# Mutational analysis of a minibinder against LptC

An exposed β-strand offers backbone hydrogen bonds, but a partner that pairs with it must also accommodate the surrounding side chains. The site considered here combined such a strand with loops bearing both acidic and hydrophobic residues. It belonged to the LPS export ABC transporter periplasmic protein LptC from unclassified Flavobacteriales, and the binder was a 68-residue miniprotein. All structures and effects on binding were computed, and none was measured.

Target sequence: MKELSSEQVTRFFLFILIFSCNNESIIKDFSNDENYSIETTTNASITHTINGKLKAKIDVGKMERFNKNQIIYLSEGVKLNFYNNNTITSTLTSEKAEIDEEKNLLKALINVTLTDKVEKILNSSSLVWDRNSDDVYTKENVTIKTNDEVIYGSGFKSDSKFEKYHINDVKGNFSFNVED

Starting binder sequence: PTIRLQYDPDDDVWRFIAEQGDDVLVVEFNARKGRARYLRPNGDDLVVEPLKARTPEEARALFEERLQ

The predicted pose of the binder on its target:
């Protein structure tokens, strides 16, 4: 009976040490860099409008901004909805992203999907949204799936609606014969 | 260029196919989904573009305009 209580105290002590190490590392990094600071927000939402109209809404698990550059770092799940006339036209998801505010680029990274209104799904390791041109593109390998087709490529470019698109080095099963 | 017709009864898709030089150009009309698209090979690449057509006949007419 009494021996179980001493084992619980030992396990509790080890648990405290693990938490303390993580916190000390974070505090030390902040104190040693006067020109380098981090602003962290959890469960953040970023809204983009054009001429007062909703264009995109980004929901993320974590957002980090460093005061010495123009890059916003997004992590712990990224969901970007593209809008036209208050209606979602397509949805982008990824594990991480970066917003380059100087260049007006959003780079979605790791397990990226782009899905349009009719369940056309693009998969890639990365996608870039150019907020100026409204182009969505990558030089990485892509897979595009519909109900009827699977298409592969080594690059991709479309509008944010995923309506008009260009696939580099296209391969896949088409439902018609392109050769003779 | 001459337009060939293919019909896929499994998917209810009309395909209008033309050859222009070395390129094979296609307009599809999916009758089940009520949608049309233009498929244009460009070397090893593919360009896909939606077309506003409600019937196979409208899709063919838009294709003919593109082939000029």
């Amino acid at each position: 009976m009494k021996e179980l209580s001493s084992e619980q105290v030992t396990r509790f002590f080890l648990f405290i040490l693990i938490f303390s190490c993580n916190n000390e590392s974070i505090i030390k990094d902040f104190s040693n860099d006067e020109n380098y600071s981090i602003e962290t927000t959890t469960n953040a939402s970023i809204t983009h409008t054009i001429n007062g109209k909703l264009k995109a809404k980004i929901d993320v698990g974590k957002m980090e901004r460093f005061n010495k550059n123009q890059i916003i770092y997004l992590s712990e799940g990224v969901k970007l909805n593209f809008y036209n006339n208050n209606t979602i036209t397509s949805t982008l998801t990824s594990e991480k992203a970066e917003i380059d505010e100087e260049k007006n680029l959003l780079k979605a990274l790791i397990n990226v999907t782009l899905t349009d209104k009719v369940e056309k799904i693009l998969n890639s390791s990365s996608l870039v949204w150019d907020r100026n041109s409204d182009d969505v593109y990558t030089k990485e390998n892509v897979t595009i799936k519909t109900n009827d087709e699977v298409i592969y490529g080594s690059g991709f470019k479309s509008d944010s609606k995923f309506e008009k698109y260009h696939i580099n080095d296209v391969k896949g099963n088409f439902s018609f014969n392109v050769e003779d | 260029p001459t337009i060939r017709l293919q019909y896929d009864p499994d998917d209810d898709v009309w395909r209008f196919i033309a050859e222009q030089g070395d390129d094979v150009l296609v307009v599809e009309f999916n009758a089940r989904k009520g949608r049309a698209r233009y498929l244009r090979p460009n070397g090893d690449d593919l360009v896909v573009e939606p077309l506003k057509a409600r019937t196979p006949e409208e899709a063919r007419a838009l294709f003919e305009e593109r082939l000029q």

In the starting model, the binder's fifth strand paired with the target backbone at Tyr165 and Ile167. Each trial mutated the binder and was compared with the baseline, the best design up to that point.

## Trial 1. Position 49

Glutamate 49, in the binder's fifth strand, was mutated to glutamine. It had packed against target Lys164 and formed a salt bridge with it. The mutation was predicted to destabilize the complex. No reliable pose was obtained, but since glutamine keeps roughly the same shape, the missing negative charge was the likely cause.

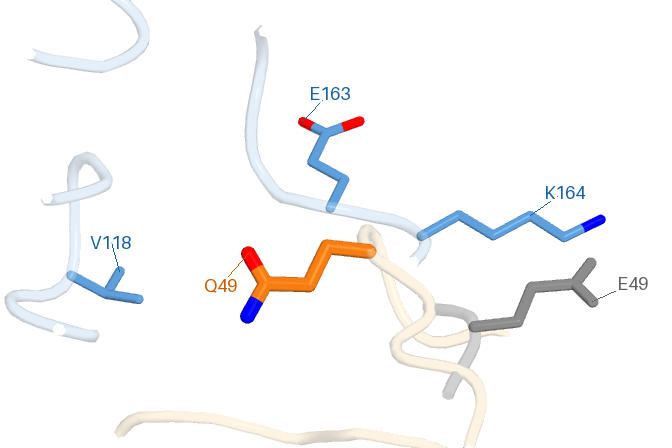
Glutamate 49 to glutamine, overlaid on the earlier pose, with the old side chain in gray, the new one in orange and target Val118, Glu163 and Lys164 in blue. These views use one predicted model apiece and draw its polar contacts as dashes; the text follows the consensus of the predictions, so the two can differ.

## Trial 2. Position 49

The same glutamate 49, the partner of target Lys164, was mutated to leucine. This variant was a far poorer predicted binder and could not be placed with confidence. Leucine offers neither a charge nor a hydrogen-bond acceptor to the lysine, which may explain why it cost more than glutamine.

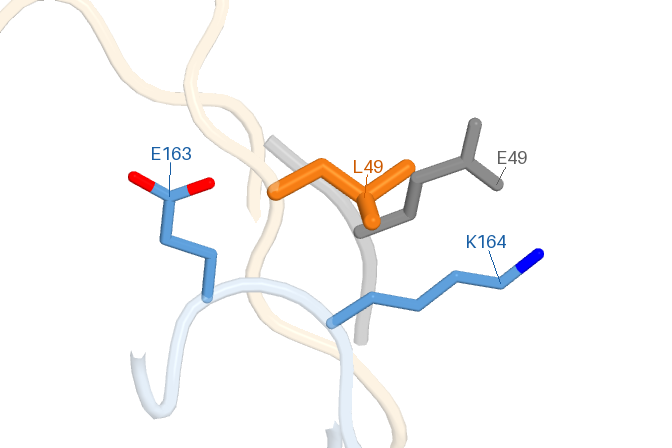
Glutamate 49 to leucine, overlaid on the earlier pose, with target Glu163 and Lys164.

## Trial 3. Positions 11 and 45

Aspartate 11 was mutated to tyrosine and aspartate 45 to threonine. Binder Asp11 had occupied a loop near the like-charged target Asp148. Binder Asp45, in the fifth strand, had packed against and hydrogen-bonded to target His166 and Asn168, and had bonded to the backbone of Asp169 despite the nearby negative charge.

Together the mutations were predicted to destabilize the complex, and the pose was uncertain. Losing the Asp45 hydrogen bonds may have outweighed any relief of repulsion, although neither mutation was tested alone.

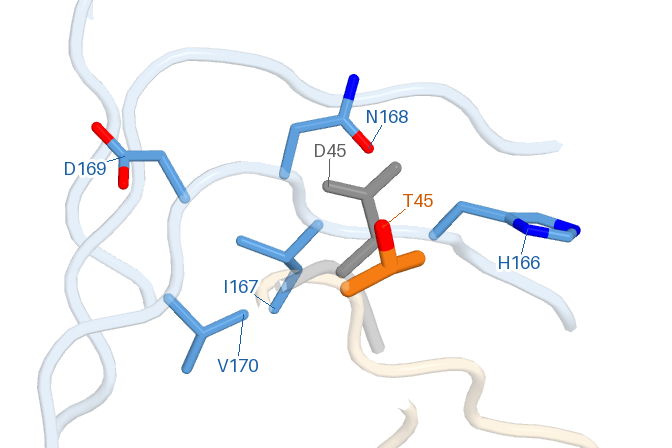
Aspartate 45 to threonine, with target His166, Asn168 and Asp169.

## Trial 4. Position 47

Valine 47, which rested against target His166 from the binder's fifth strand, was mutated to alanine. The result was a poorer predicted binder with no dependable pose. Alanine offers less packing surface and favors β-structure less than valine does, and either could have weakened the pairing strand.

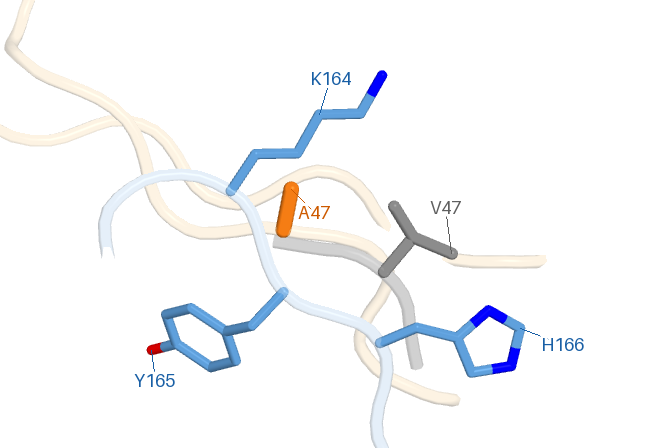
Valine 47 to alanine, overlaid on the earlier pose, with target Lys164, Tyr165 and His166.

## Trial 5. Position 44

Aspartate 44, in the loop before the binder's fifth strand, was mutated to glycine. Its backbone had hydrogen-bonded to target Asp169 and Val170, while its carboxylate lay close to that of Asp169.

The mutation was predicted to stabilize the complex and entered the baseline. Gly44 kept the backbone bonds without the charge repulsion, and its flexibility may also have suited the loop. Some packing was lost elsewhere, including that of binder Val24 on target Val178.

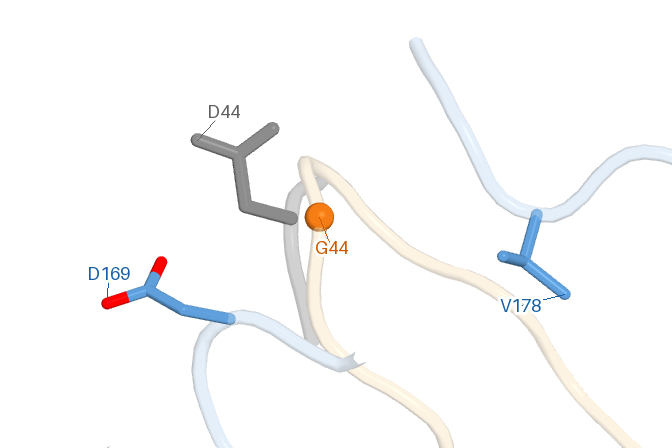
Aspartate 44 to glycine, with target Asp169 and Val178.

## Trial 6. Position 48

Valine 48 was mutated to aspartate. This fifth-strand residue had paired with the backbone of target Tyr165 and packed against that residue. Severe destabilization of the complex was predicted, and no trustworthy pose emerged. Aspartate is a poor strand former, and placing its charge against an aromatic ring probably added a desolvation cost.

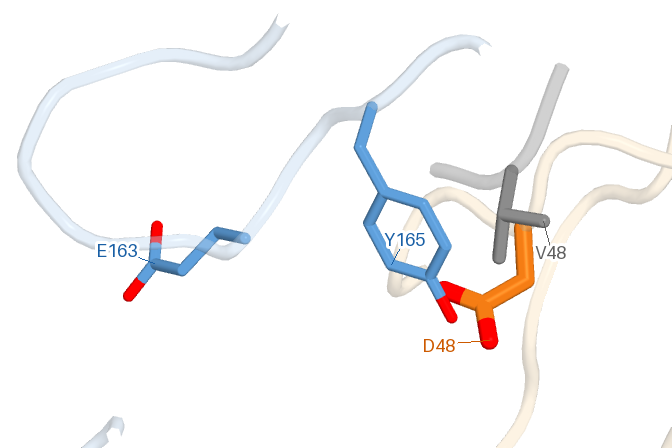
Valine 48 to aspartate, overlaid on the earlier pose, with target Glu163 and Tyr165.

## Trial 7. Position 39

Leucine 39, which contacted target Phe176 from the binder's fourth strand, was mutated to phenylalanine. The variant was a better predicted binder and became the baseline.

The new ring packed against target Phe174. Binder Leu46 shifted from target Phe174 to Ile167, binder Ile17 met target Phe176, and binder Arg4 hydrogen-bonded to the backbone of target Val178. A larger aromatic side chain plausibly filled this hydrophobic region more completely.

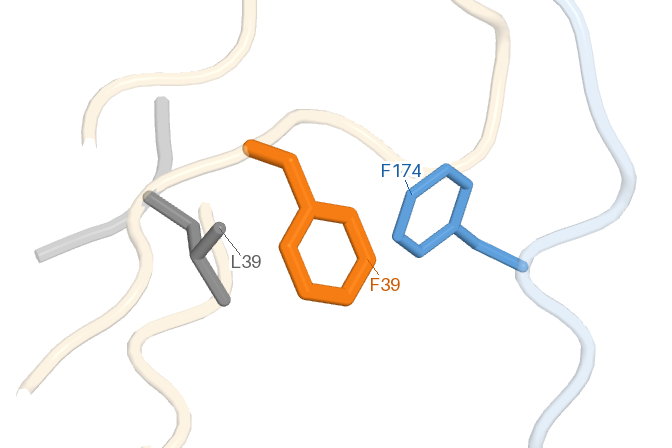
Leucine 39 to phenylalanine, with the old binder overlaid on the new pose and target Phe174 shown.

## Trial 8. Position 47

Valine 47, lying against target His166, was mutated to isoleucine. Predicted binding was essentially unchanged, so valine was retained. Ile47 made the same contact, suggesting that either β-branched residue supplied what alanine had lacked.

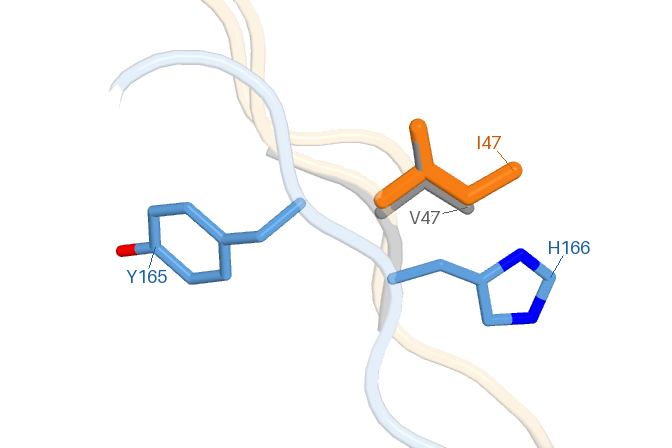
Valine 47 to isoleucine, with target Tyr165 and His166.

## Trial 9. Positions 39 and 50

Phenylalanine 39 was mutated back to leucine, and proline 50 to valine. Binder Phe39 had packed on target Phe174, and Pro50, in the fifth strand, on target Glu163.

The double mutant was a much poorer predicted binder and lacked a credible pose. The reversion presumably surrendered the gain of trial 7. Because leucine had been tolerated in earlier baselines, Val50 may have added to the loss, but its share was not isolated.

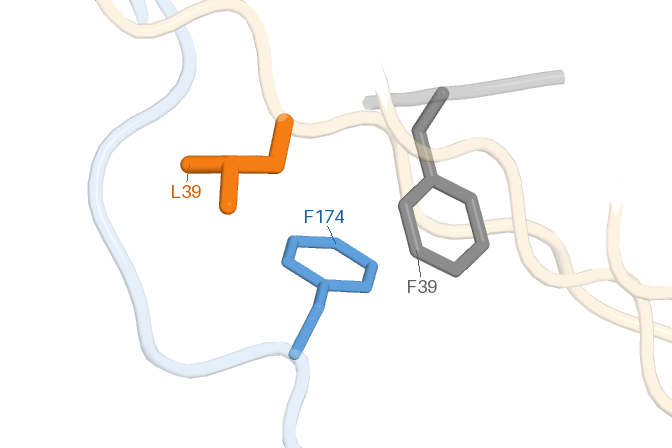
Phenylalanine 39 to leucine, overlaid on the earlier pose, with target Phe174.

## Trial 10. Positions 19 and 41

Glutamate 19 was mutated to arginine and proline 41 to phenylalanine. Binder Glu19, in the second strand, had only grazed target Val178, and Pro41, in the fourth, had made marginal contact with target Phe176.

The pair was predicted to stabilize the complex, and both were carried forward. Phe41 packed against target Phe174, Phe176 and Val178, whereas Arg19 merely brushed target Glu179. Binder Arg15 gained hydrogen bonds to target Ser175, while the new Arg4, Ile17 and Leu46 contacts of trial 7 disappeared. The aromatic packing offered a likely explanation, but the charge reversal near an acidic segment could also have contributed.

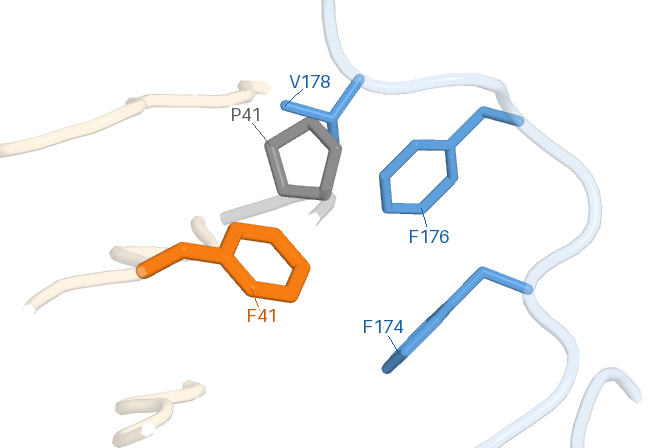
Proline 41 to phenylalanine, with the old binder overlaid on the new pose and target Phe174, Phe176 and Val178 shown.

## Trial 11. Position 44

Glycine 44, whose backbone bonded to target Asp169 and Val170, was mutated to alanine. This gave a poorer predicted binder. The backbone bonds persisted, but binder Phe41 lost its packing on target Phe176 and Val178. Charge relief alone therefore seemed an incomplete account of glycine's advantage: a side chain here may have constrained the loop, with no compensating interaction in alanine's case.

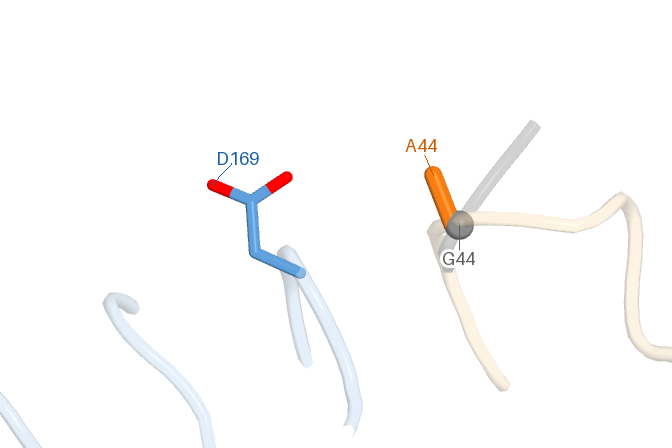
Glycine 44 to alanine, with target Asp169.

## Trial 12. Positions 14 and 47

Tryptophan 14 was mutated to tyrosine and valine 47 to isoleucine. Binder Trp14, in the second strand, had no persistent target contact, while Val47 touched target His166. The predicted stability of the complex stayed about the same, and neither mutation was kept. Tyr14 likewise made no lasting contact and Ile47 still met His166, consistent with two conservative substitutions.

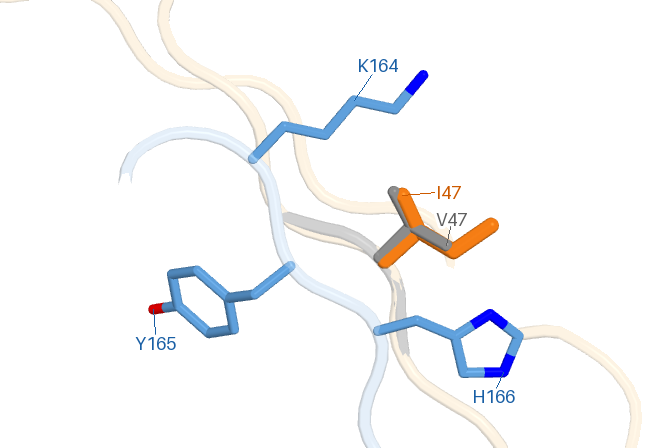
Valine 47 to isoleucine, with target Lys164, Tyr165 and His166.

## Trial 13. Positions 15 and 44

Arginine 15 was mutated to tyrosine and glycine 44 to lysine. From the second strand, binder Arg15 had hydrogen-bonded to target Ser175 and packed on Ser175 and Phe176. Gly44 had made backbone bonds to target Asp169 and Val170.

The variant was a comparable predicted binder, and the baseline stood. Tyr15 kept the packing but lost the hydrogen bonds, while Lys44 kept the backbone bonds and added a salt bridge to target Asp169. Binder Arg37 lost its bridge to target Asp148. Gains and losses may have cancelled, with lysine's charge offsetting the cost of a side chain at position 44.

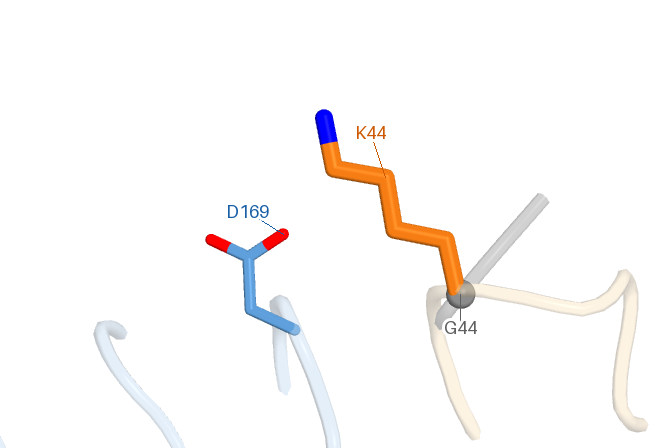
Glycine 44 to lysine, with target Asp169.

## Trial 14. Position 33

Lysine 33, a binder loop residue salt-bridged to target Asp148, was mutated to asparagine. The change was predicted to destabilize the complex. Asn33 made no stable contact, and binder Arg37 also lost its bridges to target Asp148 and Glu149. The lysine thus appeared to support a wider charged network around this acidic loop.

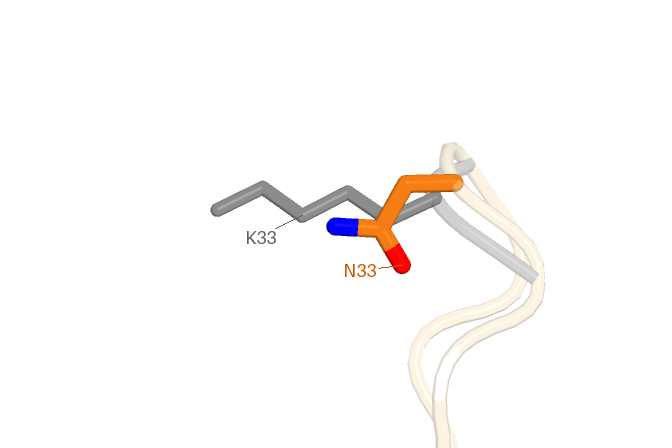
Lysine 33 to asparagine, with the old binder overlaid on the new pose and no target residue near enough to be drawn.

## Trial 15. Position 50

Proline 50, which packed on target Glu163, was mutated to asparagine. Little change in binding was predicted, and proline was retained. Unlike proline, asparagine has a backbone NH, and Asn50 formed a backbone hydrogen bond with Glu163. Lost packing, here and between binder Asp45 and target Asn168, may have offset that gain.

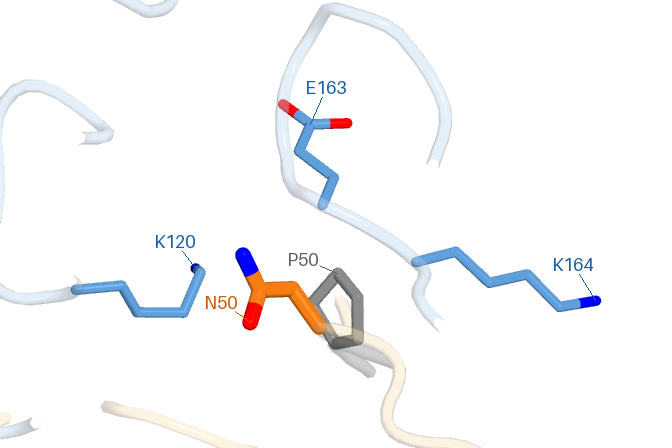
Proline 50 to asparagine, with target Lys120, Glu163 and Lys164.

## Trial 16. Positions 36 and 47

Alanine 36 was mutated to threonine and valine 47 to isoleucine. Binder Ala36, in the fourth strand, had no sustained contact with the target, and Val47 packed on target His166.

The combination was a better predicted binder and became the baseline. Thr36 formed no steady contact and Ile47 stayed on His166, so these contacts did not explain the gain. The earlier neutral results with Ile47 hinted at a role for threonine, which favors β-strands, but it was never tested alone.

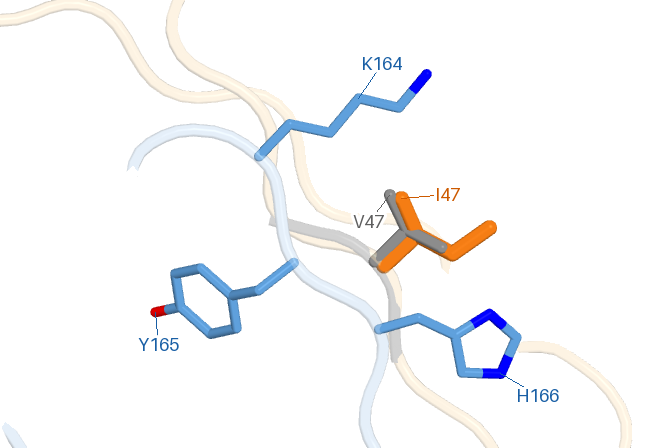
Valine 47 to isoleucine, with target Lys164, Tyr165 and His166.

## The resulting design

The trial 16 variant was the best overall, a far better predicted binder than the starting design, with a confidently modelled interface. It carried Arg19, Thr36, Phe39, Phe41, Gly44 and Ile47.

Final binder sequence: PTIRLQYDPDDDVWRFIARQGDDVLVVEFNARKGRTRYFRFNGGDLIVEPLKARTPEEARALFEERLQ

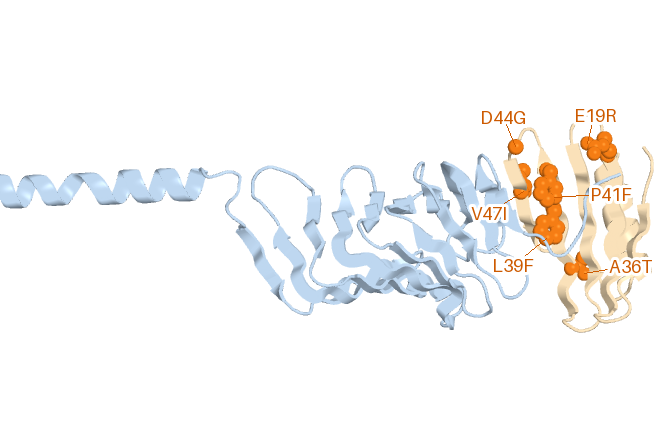
The whole final complex, with the target in pale blue, the binder in pale orange and side chains that differ from the start as orange spheres.

## What the predictions favored at this site

The predictions favored strand pairing through binder positions 46 and 48, extended by the backbone of position 44. Along this edge they preferred valine or isoleucine at 47 against target His166, valine at 48 against target Tyr165, and glutamate at 49 opposite target Lys164. Binder Asp45 kept its hydrogen bonds to target His166 and Asn168, although its contribution was not isolated. Glycine suited position 44, and lysine was tolerated there in a double mutant.

Beside the strand, the better designs presented phenylalanines at 39 and 41 to target Phe174, Phe176 and Val178. Positive charge complemented the acidic loops: binder Lys33, Arg35 and Arg37 gathered around target Asp148, with Arg35 also reaching target Glu119, Arg37 reaching target Glu149 and Arg19 meeting target Asp180.

The predictions argued against removing the charge at 33 or 49, shrinking 47 to alanine, placing aspartate at 48, and using aspartate or alanine at 44.